Scientist: The target is a ParB/Sulfiredoxin domain-containing protein from Streptomyces, and the site is a set of strands with their neighbouring loops.

The target sequence is: MKTTLLNDKQIRPTEYTKWRHAHERFARRDKDRVTVDEYKAQLLKGRPVEPITLGIDDRYHDVYVADGHHRAIAHIELGAPEFSFIWYWIRSFGVHMERDPFPYHLLSL

The starting design, a 67-residue helical minibinder, is: QSAIQRLLQHAQRLRDLAQNAVSVLREMREAAKRGASEETRQRYRQIFRSAVIRLVRFAAEPLEEQQ

Predicted complex (target, then binder):
Amino acid sequence: MKTTLLNDKQIRPTEYTKWRHAHERFARRDKDRVTVDEYKAQLLKGRPVEPITLGIDDRYHDVYVADGHHRAIAHIELGAPEFSFIWYWIRSFGVHMERDPFPYHLLSL
Amino acid sequence: QSAIQRLLQHAQRLRDLAQNAVSVLREMREAAKRGASEETRQRYRQIFRSAVIRLVRFAAEPLEEQQ
């Protein structure tokens, strides 16, 4: 998944209103900043980080980070070209985890 | 007109986010009933937490751009 998709129009955060708020918090809070810097160090060493979990609301074509906000910020700050992800999607009658093809159309949002 | 439309869109999104949380809760219960692995159950708990956070944050936000 291309890191440039981590923006307020394409792949939104969950635990923050907008990505700017996550950036500001992680810059000010020592524990959050250390966590981001640890992920950046792992990425620079070529070590895999845990995949970012994406949530999909199918009714609105709404894609969001369900877990991995520190990892997302680490990728953005490094200018990493892509990030690893797992995903689930929510439909009227259920939640499906990685069983169905994830939206090939995500790249064309 | 646009203020009324924003209110209606906001209310609809609140309802849908609440429905999402309920849907995830139902899936968590079904996974437990079928004896799903601890990894799967932990993923459902994480998904539920995310669905609830989205609902709460949207409900607490001022009425602003609905883009």

Colleague: Every structure and binding effect here is computed rather than measured. Each variant mutates the current lead, meaning the best binder so far, and is compared with it.

Scientist: What is the expected outcome of p.Asp16Arg?

Colleague: Binding is likely impaired. Binder Asp16, on helix 1, forms a salt bridge with target Arg59 and a hydrogen bond to target Tyr60. The variant cannot be placed reliably on the target, perhaps because two positive charges now face each other.

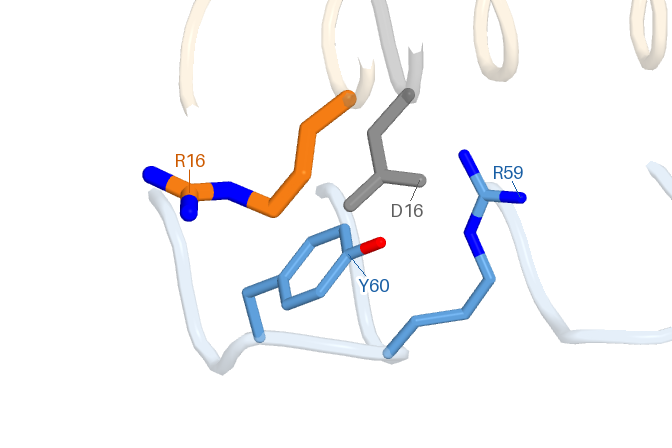
Close-up of p.Asp16Arg, with the old side chain gray, the new one orange, and target Arg59 and Tyr60 blue. The close-ups each come from a single predicted structure, whose polar contacts are dashed; the description keeps to bonds found in a majority of the models.

Scientist: Would p.Thr40Asn impair recognition of the target?

Colleague: No, predicted recognition stays steady. Binder Thr40, on helix 2, only grazes target Met97, and asparagine makes no lasting contact, so little seems at stake.

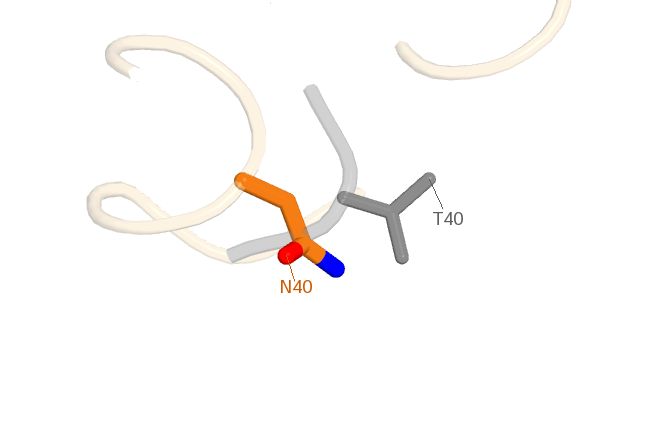
Close-up of p.Thr40Asn, with no target residue near enough to draw.

Scientist: Is p.Arg43Glu predicted to bind more strongly?

Colleague: No, it is predicted to bind more weakly. Binder Arg43, on helix 2, rests against target Met97, while the variant has no dependable bound arrangement. Repulsion from nearby target Glu98 may contribute.

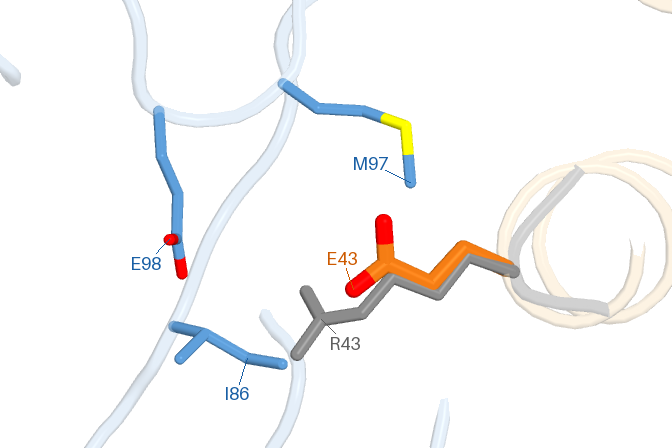
The p.Arg43Glu variant laid onto the earlier pose, with target Ile86, Met97 and Glu98.

Scientist: Does p.Ile47Asp outperform the current lead?

Colleague: It underperforms in the predictions. Binder Ile47, on helix 2, nestles against target Tyr88, Val95 and Met97. Aspartate yields no convincing complex, probably because burying a charge in this hydrophobic patch is costly.

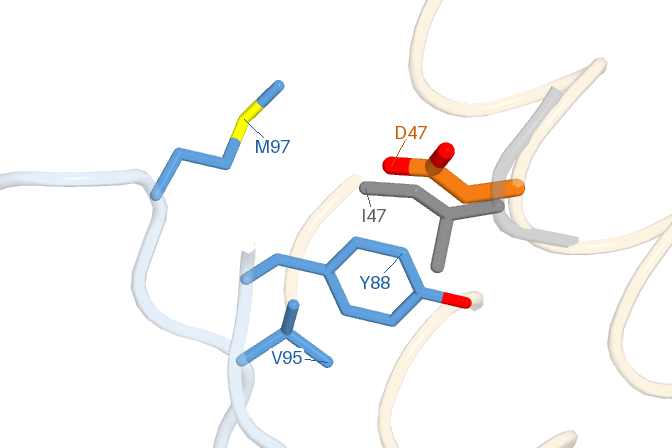
The p.Ile47Asp variant laid onto the earlier pose, with target Tyr88, Val95 and Met97.

Scientist: Would p.Asp16Glu be expected to raise or lower binding?

Colleague: Neither; predicted binding is about unchanged. Glutamate still touches target Arg59 but loses aspartate's salt bridge and hydrogen bonds, and binder Gln19 and Gln46 lose hydrogen bonds too. Given the arginine result, charge may matter more here than exact geometry.

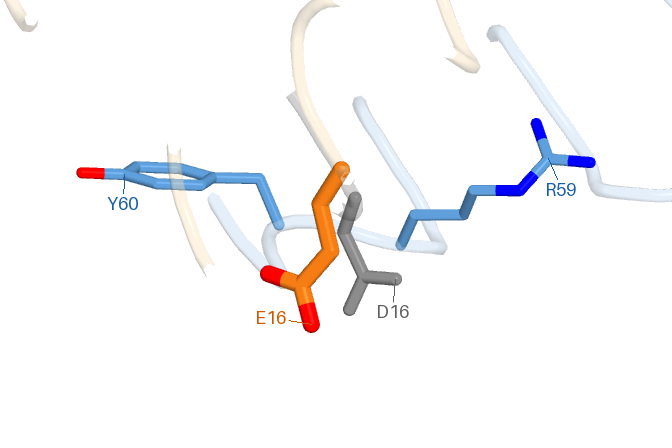
Close-up of p.Asp16Glu with target Arg59 and Tyr60.

Scientist: With p.Glu27Trp, is binding increased, decreased or unchanged?

Colleague: Essentially unchanged, as modelled. Binder Glu27, on helix 1, touches target Val95, and tryptophan also reaches target Met97. Losses elsewhere, including the contact of binder Val24 with target Val95, may cancel that gain.

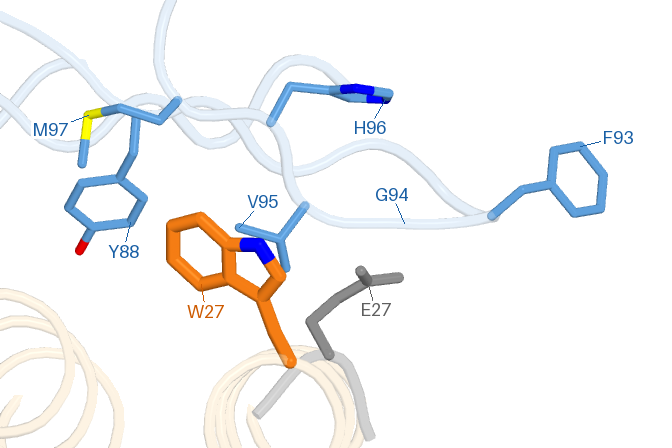
Close-up of p.Glu27Trp with target residues including Val95 and Met97.

Scientist: What should we expect from p.Val24Tyr?

Colleague: Impaired binding is predicted. Binder Val24, on helix 1, sits against target Val95. With tyrosine, no trustworthy placement emerges, which suggests the ring is too bulky for that space.

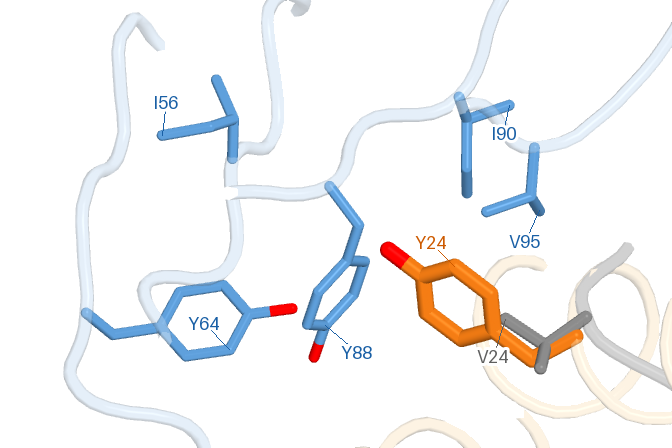
Close-up of p.Val24Tyr with target residues including Tyr88, Ile90 and Val95.

Scientist: Would p.Ile47Trp impair recognition?

Colleague: Yes, according to the prediction. Isoleucine's fit against target Tyr88, Val95 and Met97 gives way to an uncertain complex. Since both aspartate and tryptophan do worse, this patch probably needs a side chain that is hydrophobic and moderate in size.

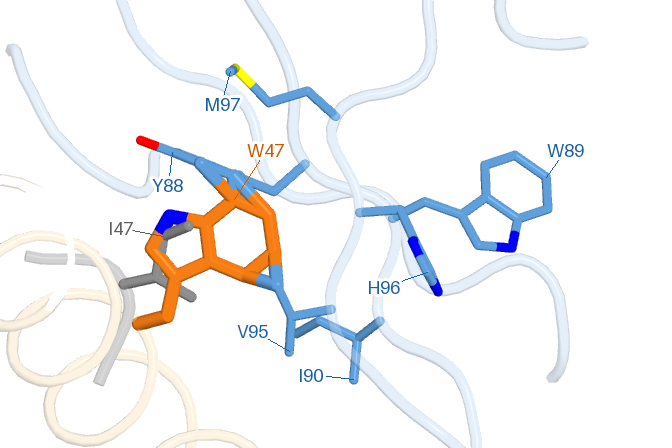
Close-up of p.Ile47Trp with target residues including Tyr88, Val95 and Met97.

Scientist: Is p.Ser23Ile predicted to bind more strongly?

Colleague: Yes, stronger binding is predicted. Binder Ser23, on helix 1, merely brushes target Arg91, Ser92 and Val95, whereas isoleucine settles against target Ile90, Ser92 and Gly94. Filling that space with a nonpolar group seems to outweigh the hydrogen bonds that binder Asp16 and Gln19 lose to target Arg59. This variant replaces the starting design as the current lead.

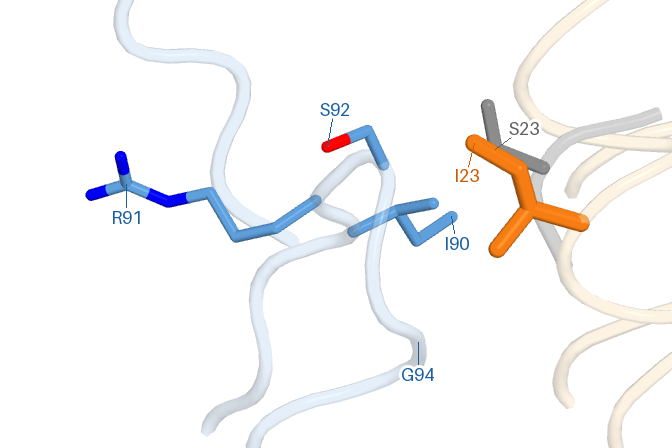
Close-up of p.Ser23Ile with target Ile90, Arg91, Ser92 and Gly94.

Scientist: Does p.Asn20Arg outperform that lead?

Colleague: It is predicted to underperform. Binder Asn20, on helix 1, hydrogen-bonds to target Arg59 and touches target Ile90. Arginine keeps the Ile90 contact and trades that bond for a salt bridge with target Asp57 and a hydrogen bond to target Tyr64. These look favorable, but a positive charge near target Arg59 may cost more. Binder Arg57 also loses a hydrogen bond to the backbone of target Thr14.

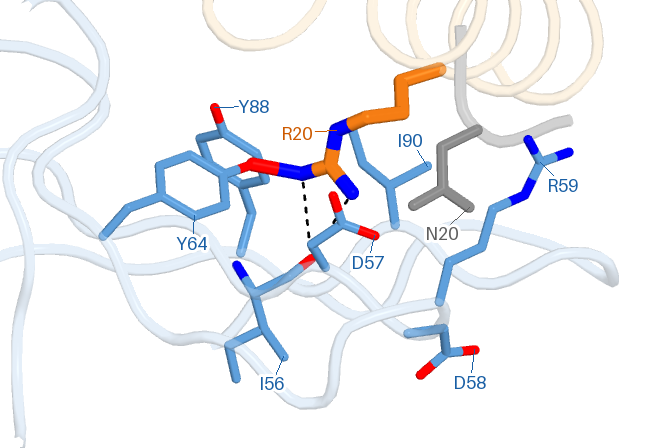
Close-up of p.Asn20Arg with target residues including Asp57, Arg59, Tyr64 and Ile90.

Scientist: Would p.Gln46Ile raise or lower binding?

Colleague: It is expected to raise it greatly. In the current lead, binder Gln46 on helix 2 hardly reaches target Asp67, while isoleucine lies against it. A nonpolar contact with an acidic residue does not readily explain so large a gain, though a closer fit may help. The mutation joins p.Ser23Ile in the current lead.

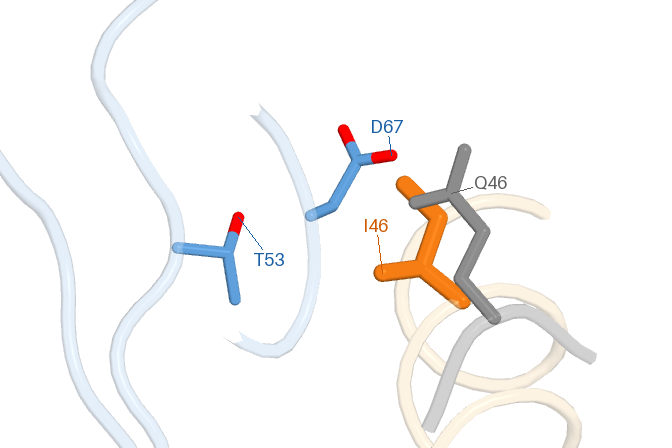
Close-up of p.Gln46Ile with target Thr53 and Asp67.

Scientist: How would you classify the effect of p.Asn20Asp?

Colleague: Predicted binding is increased. The hydrogen bond to target Arg59 becomes a salt bridge, and contact with target Ile90 remains, although the like charge of target Asp57 is close. Binder Asp16 and Arg43 lose salt bridges, while binder Arg54 gains one with target Asp57 and binder Glu27 hydrogen-bonds to the backbone of target Val95. With arginine worse and aspartate better, target Arg59 seems to set the charge preference. This mutation is carried forward too.

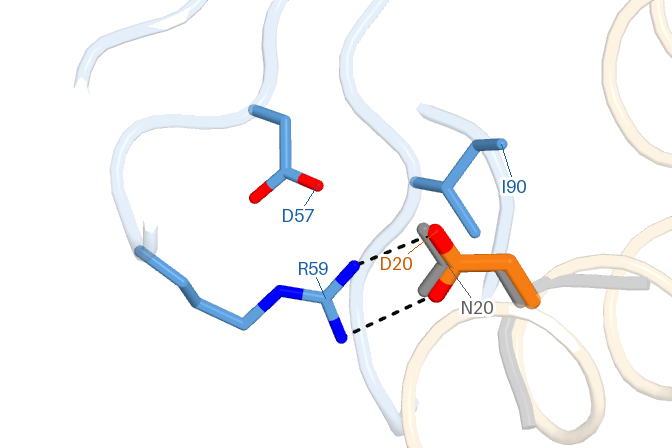
Close-up of p.Asn20Asp with target Asp57, Arg59 and Ile90.

Scientist: What is the expected outcome of p.Gln9Ala?

Colleague: It is likely comparable to the current lead. Neither side chain at this helix 1 position keeps in contact with the target.

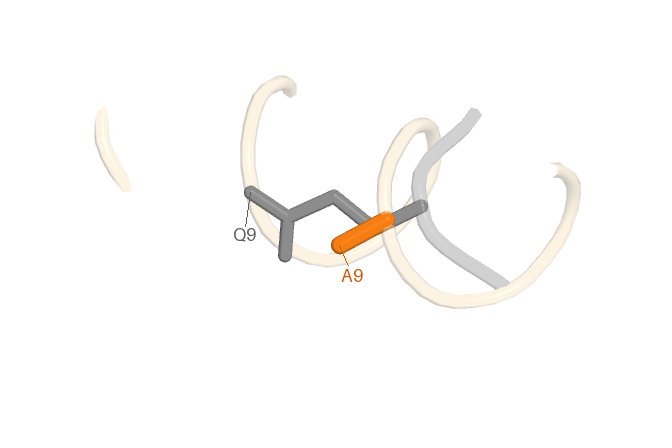
Close-up of p.Gln9Ala, with no target residue near enough to draw.

Scientist: Would p.Arg43Gln impair recognition?

Colleague: No, modelled recognition holds steady. Binder Arg43 leans on target Ile86 and Met97, which glutamine only skims. That packing appears dispensable, so glutamate's earlier penalty more likely came from adding negative charge than from removing arginine.

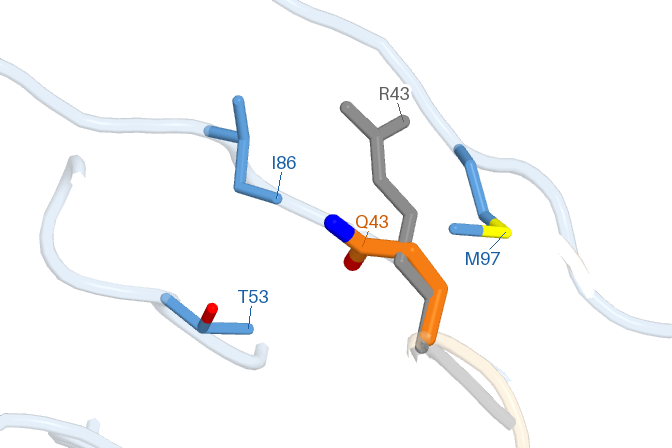
Close-up of p.Arg43Gln with target Thr53, Ile86 and Met97.

Scientist: Is p.Ile53His predicted to bind more strongly?

Colleague: No, it appears comparable. Binder Ile53, on helix 2, contacts target loop residues Thr14 and Glu15, and histidine keeps only the latter. The contacts of neighbouring binder Arg54 shift as well, with no evident net effect.

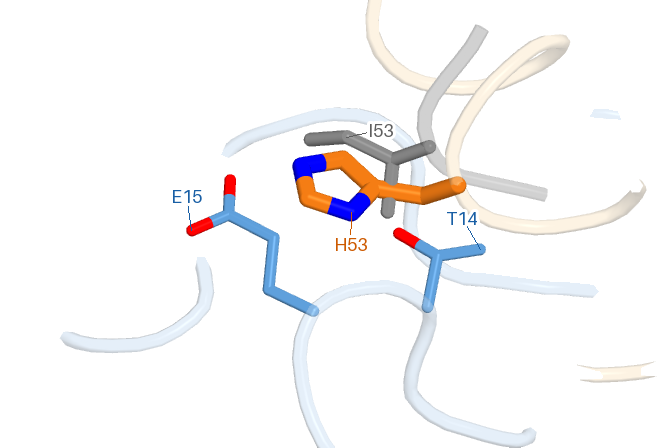
Close-up of p.Ile53His with target Thr14 and Glu15.

Scientist: Does p.Ser50Asp outperform the current lead?

Colleague: It is predicted to fall far behind. Binder Ser50, on helix 2, sits against target Ala66. Aspartate keeps that contact, touches target Tyr64 and hydrogen-bonds to target Thr14 and Tyr88. Those bonds probably cannot repay the cost of stripping water from a charge in a tight space.

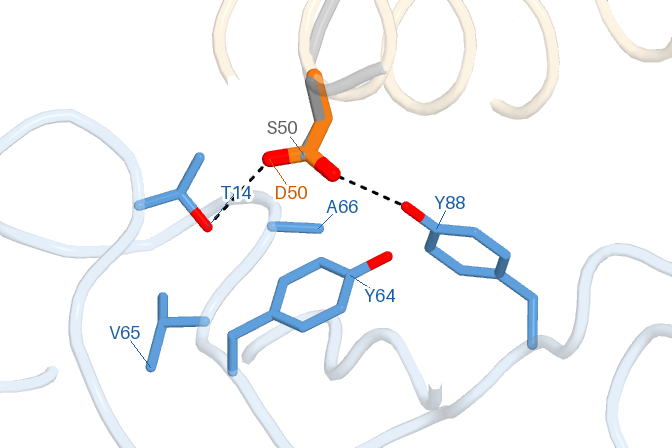
Close-up of p.Ser50Asp with target residues including Thr14, Tyr64, Ala66 and Tyr88.

Scientist: Would p.Ser50Leu raise or lower binding?

Colleague: It is expected to lower it sharply. Serine fits beside target Ala66, but leucine leaves the binder without a credible placement. Both a charged and a nonpolar replacement do far worse, and both are larger, which points to limited room.

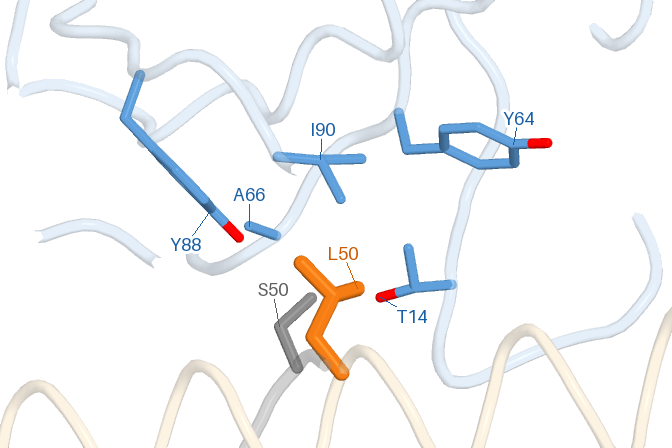
Close-up of p.Ser50Leu with target residues including Tyr64, Ala66 and Tyr88.

Scientist: Which design is best overall?

Colleague: The one carrying p.Asn20Asp + p.Ser23Ile + p.Gln46Ile. It is predicted to bind far better than the start, with a confidently modelled interface.

Its sequence is: QSAIQRLLQHAQRLRDLAQDAVIVLREMREAAKRGASEETRQRYRIIFRSAVIRLVRFAAEPLEEQQ

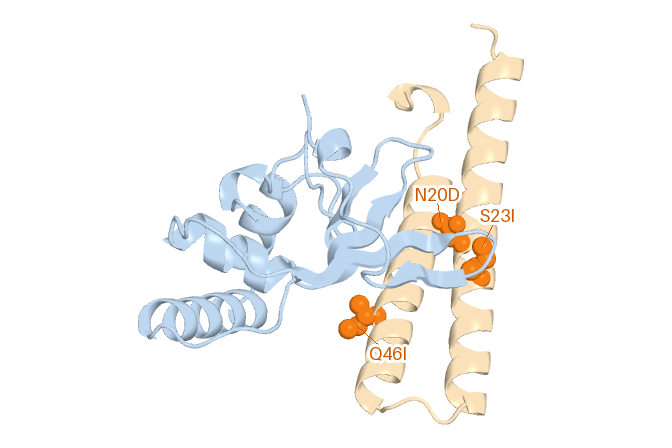
The final complex, with the target pale blue, the binder pale orange, and side chains that differ from the start as orange spheres.

Scientist: So what does this target want from a binder?

Colleague: The predictions favor medium-sized hydrophobic side chains, binder Ile23, Val24 and Ile47, across the target patch formed by Tyr88, Ile90, Val95 and Met97. They also favor binder Ile46 against target Asp67, a small residue such as binder Ser50 against target Ala66, and acidic residues at binder positions 16 and 20 beside target Arg59. Binder Tyr44 adds packing, and binder Arg49, Arg54 and Arg57 add polar contacts, though no variant tests them.

Binder positions 9, 27, 40 and 53 tolerate the replacements tried, and 43 accepts glutamine. The predictions argue against positive charge at 16 or 20, negative charge at 43, 47 or 50, large rings at 24 or 47, and extra bulk at 50.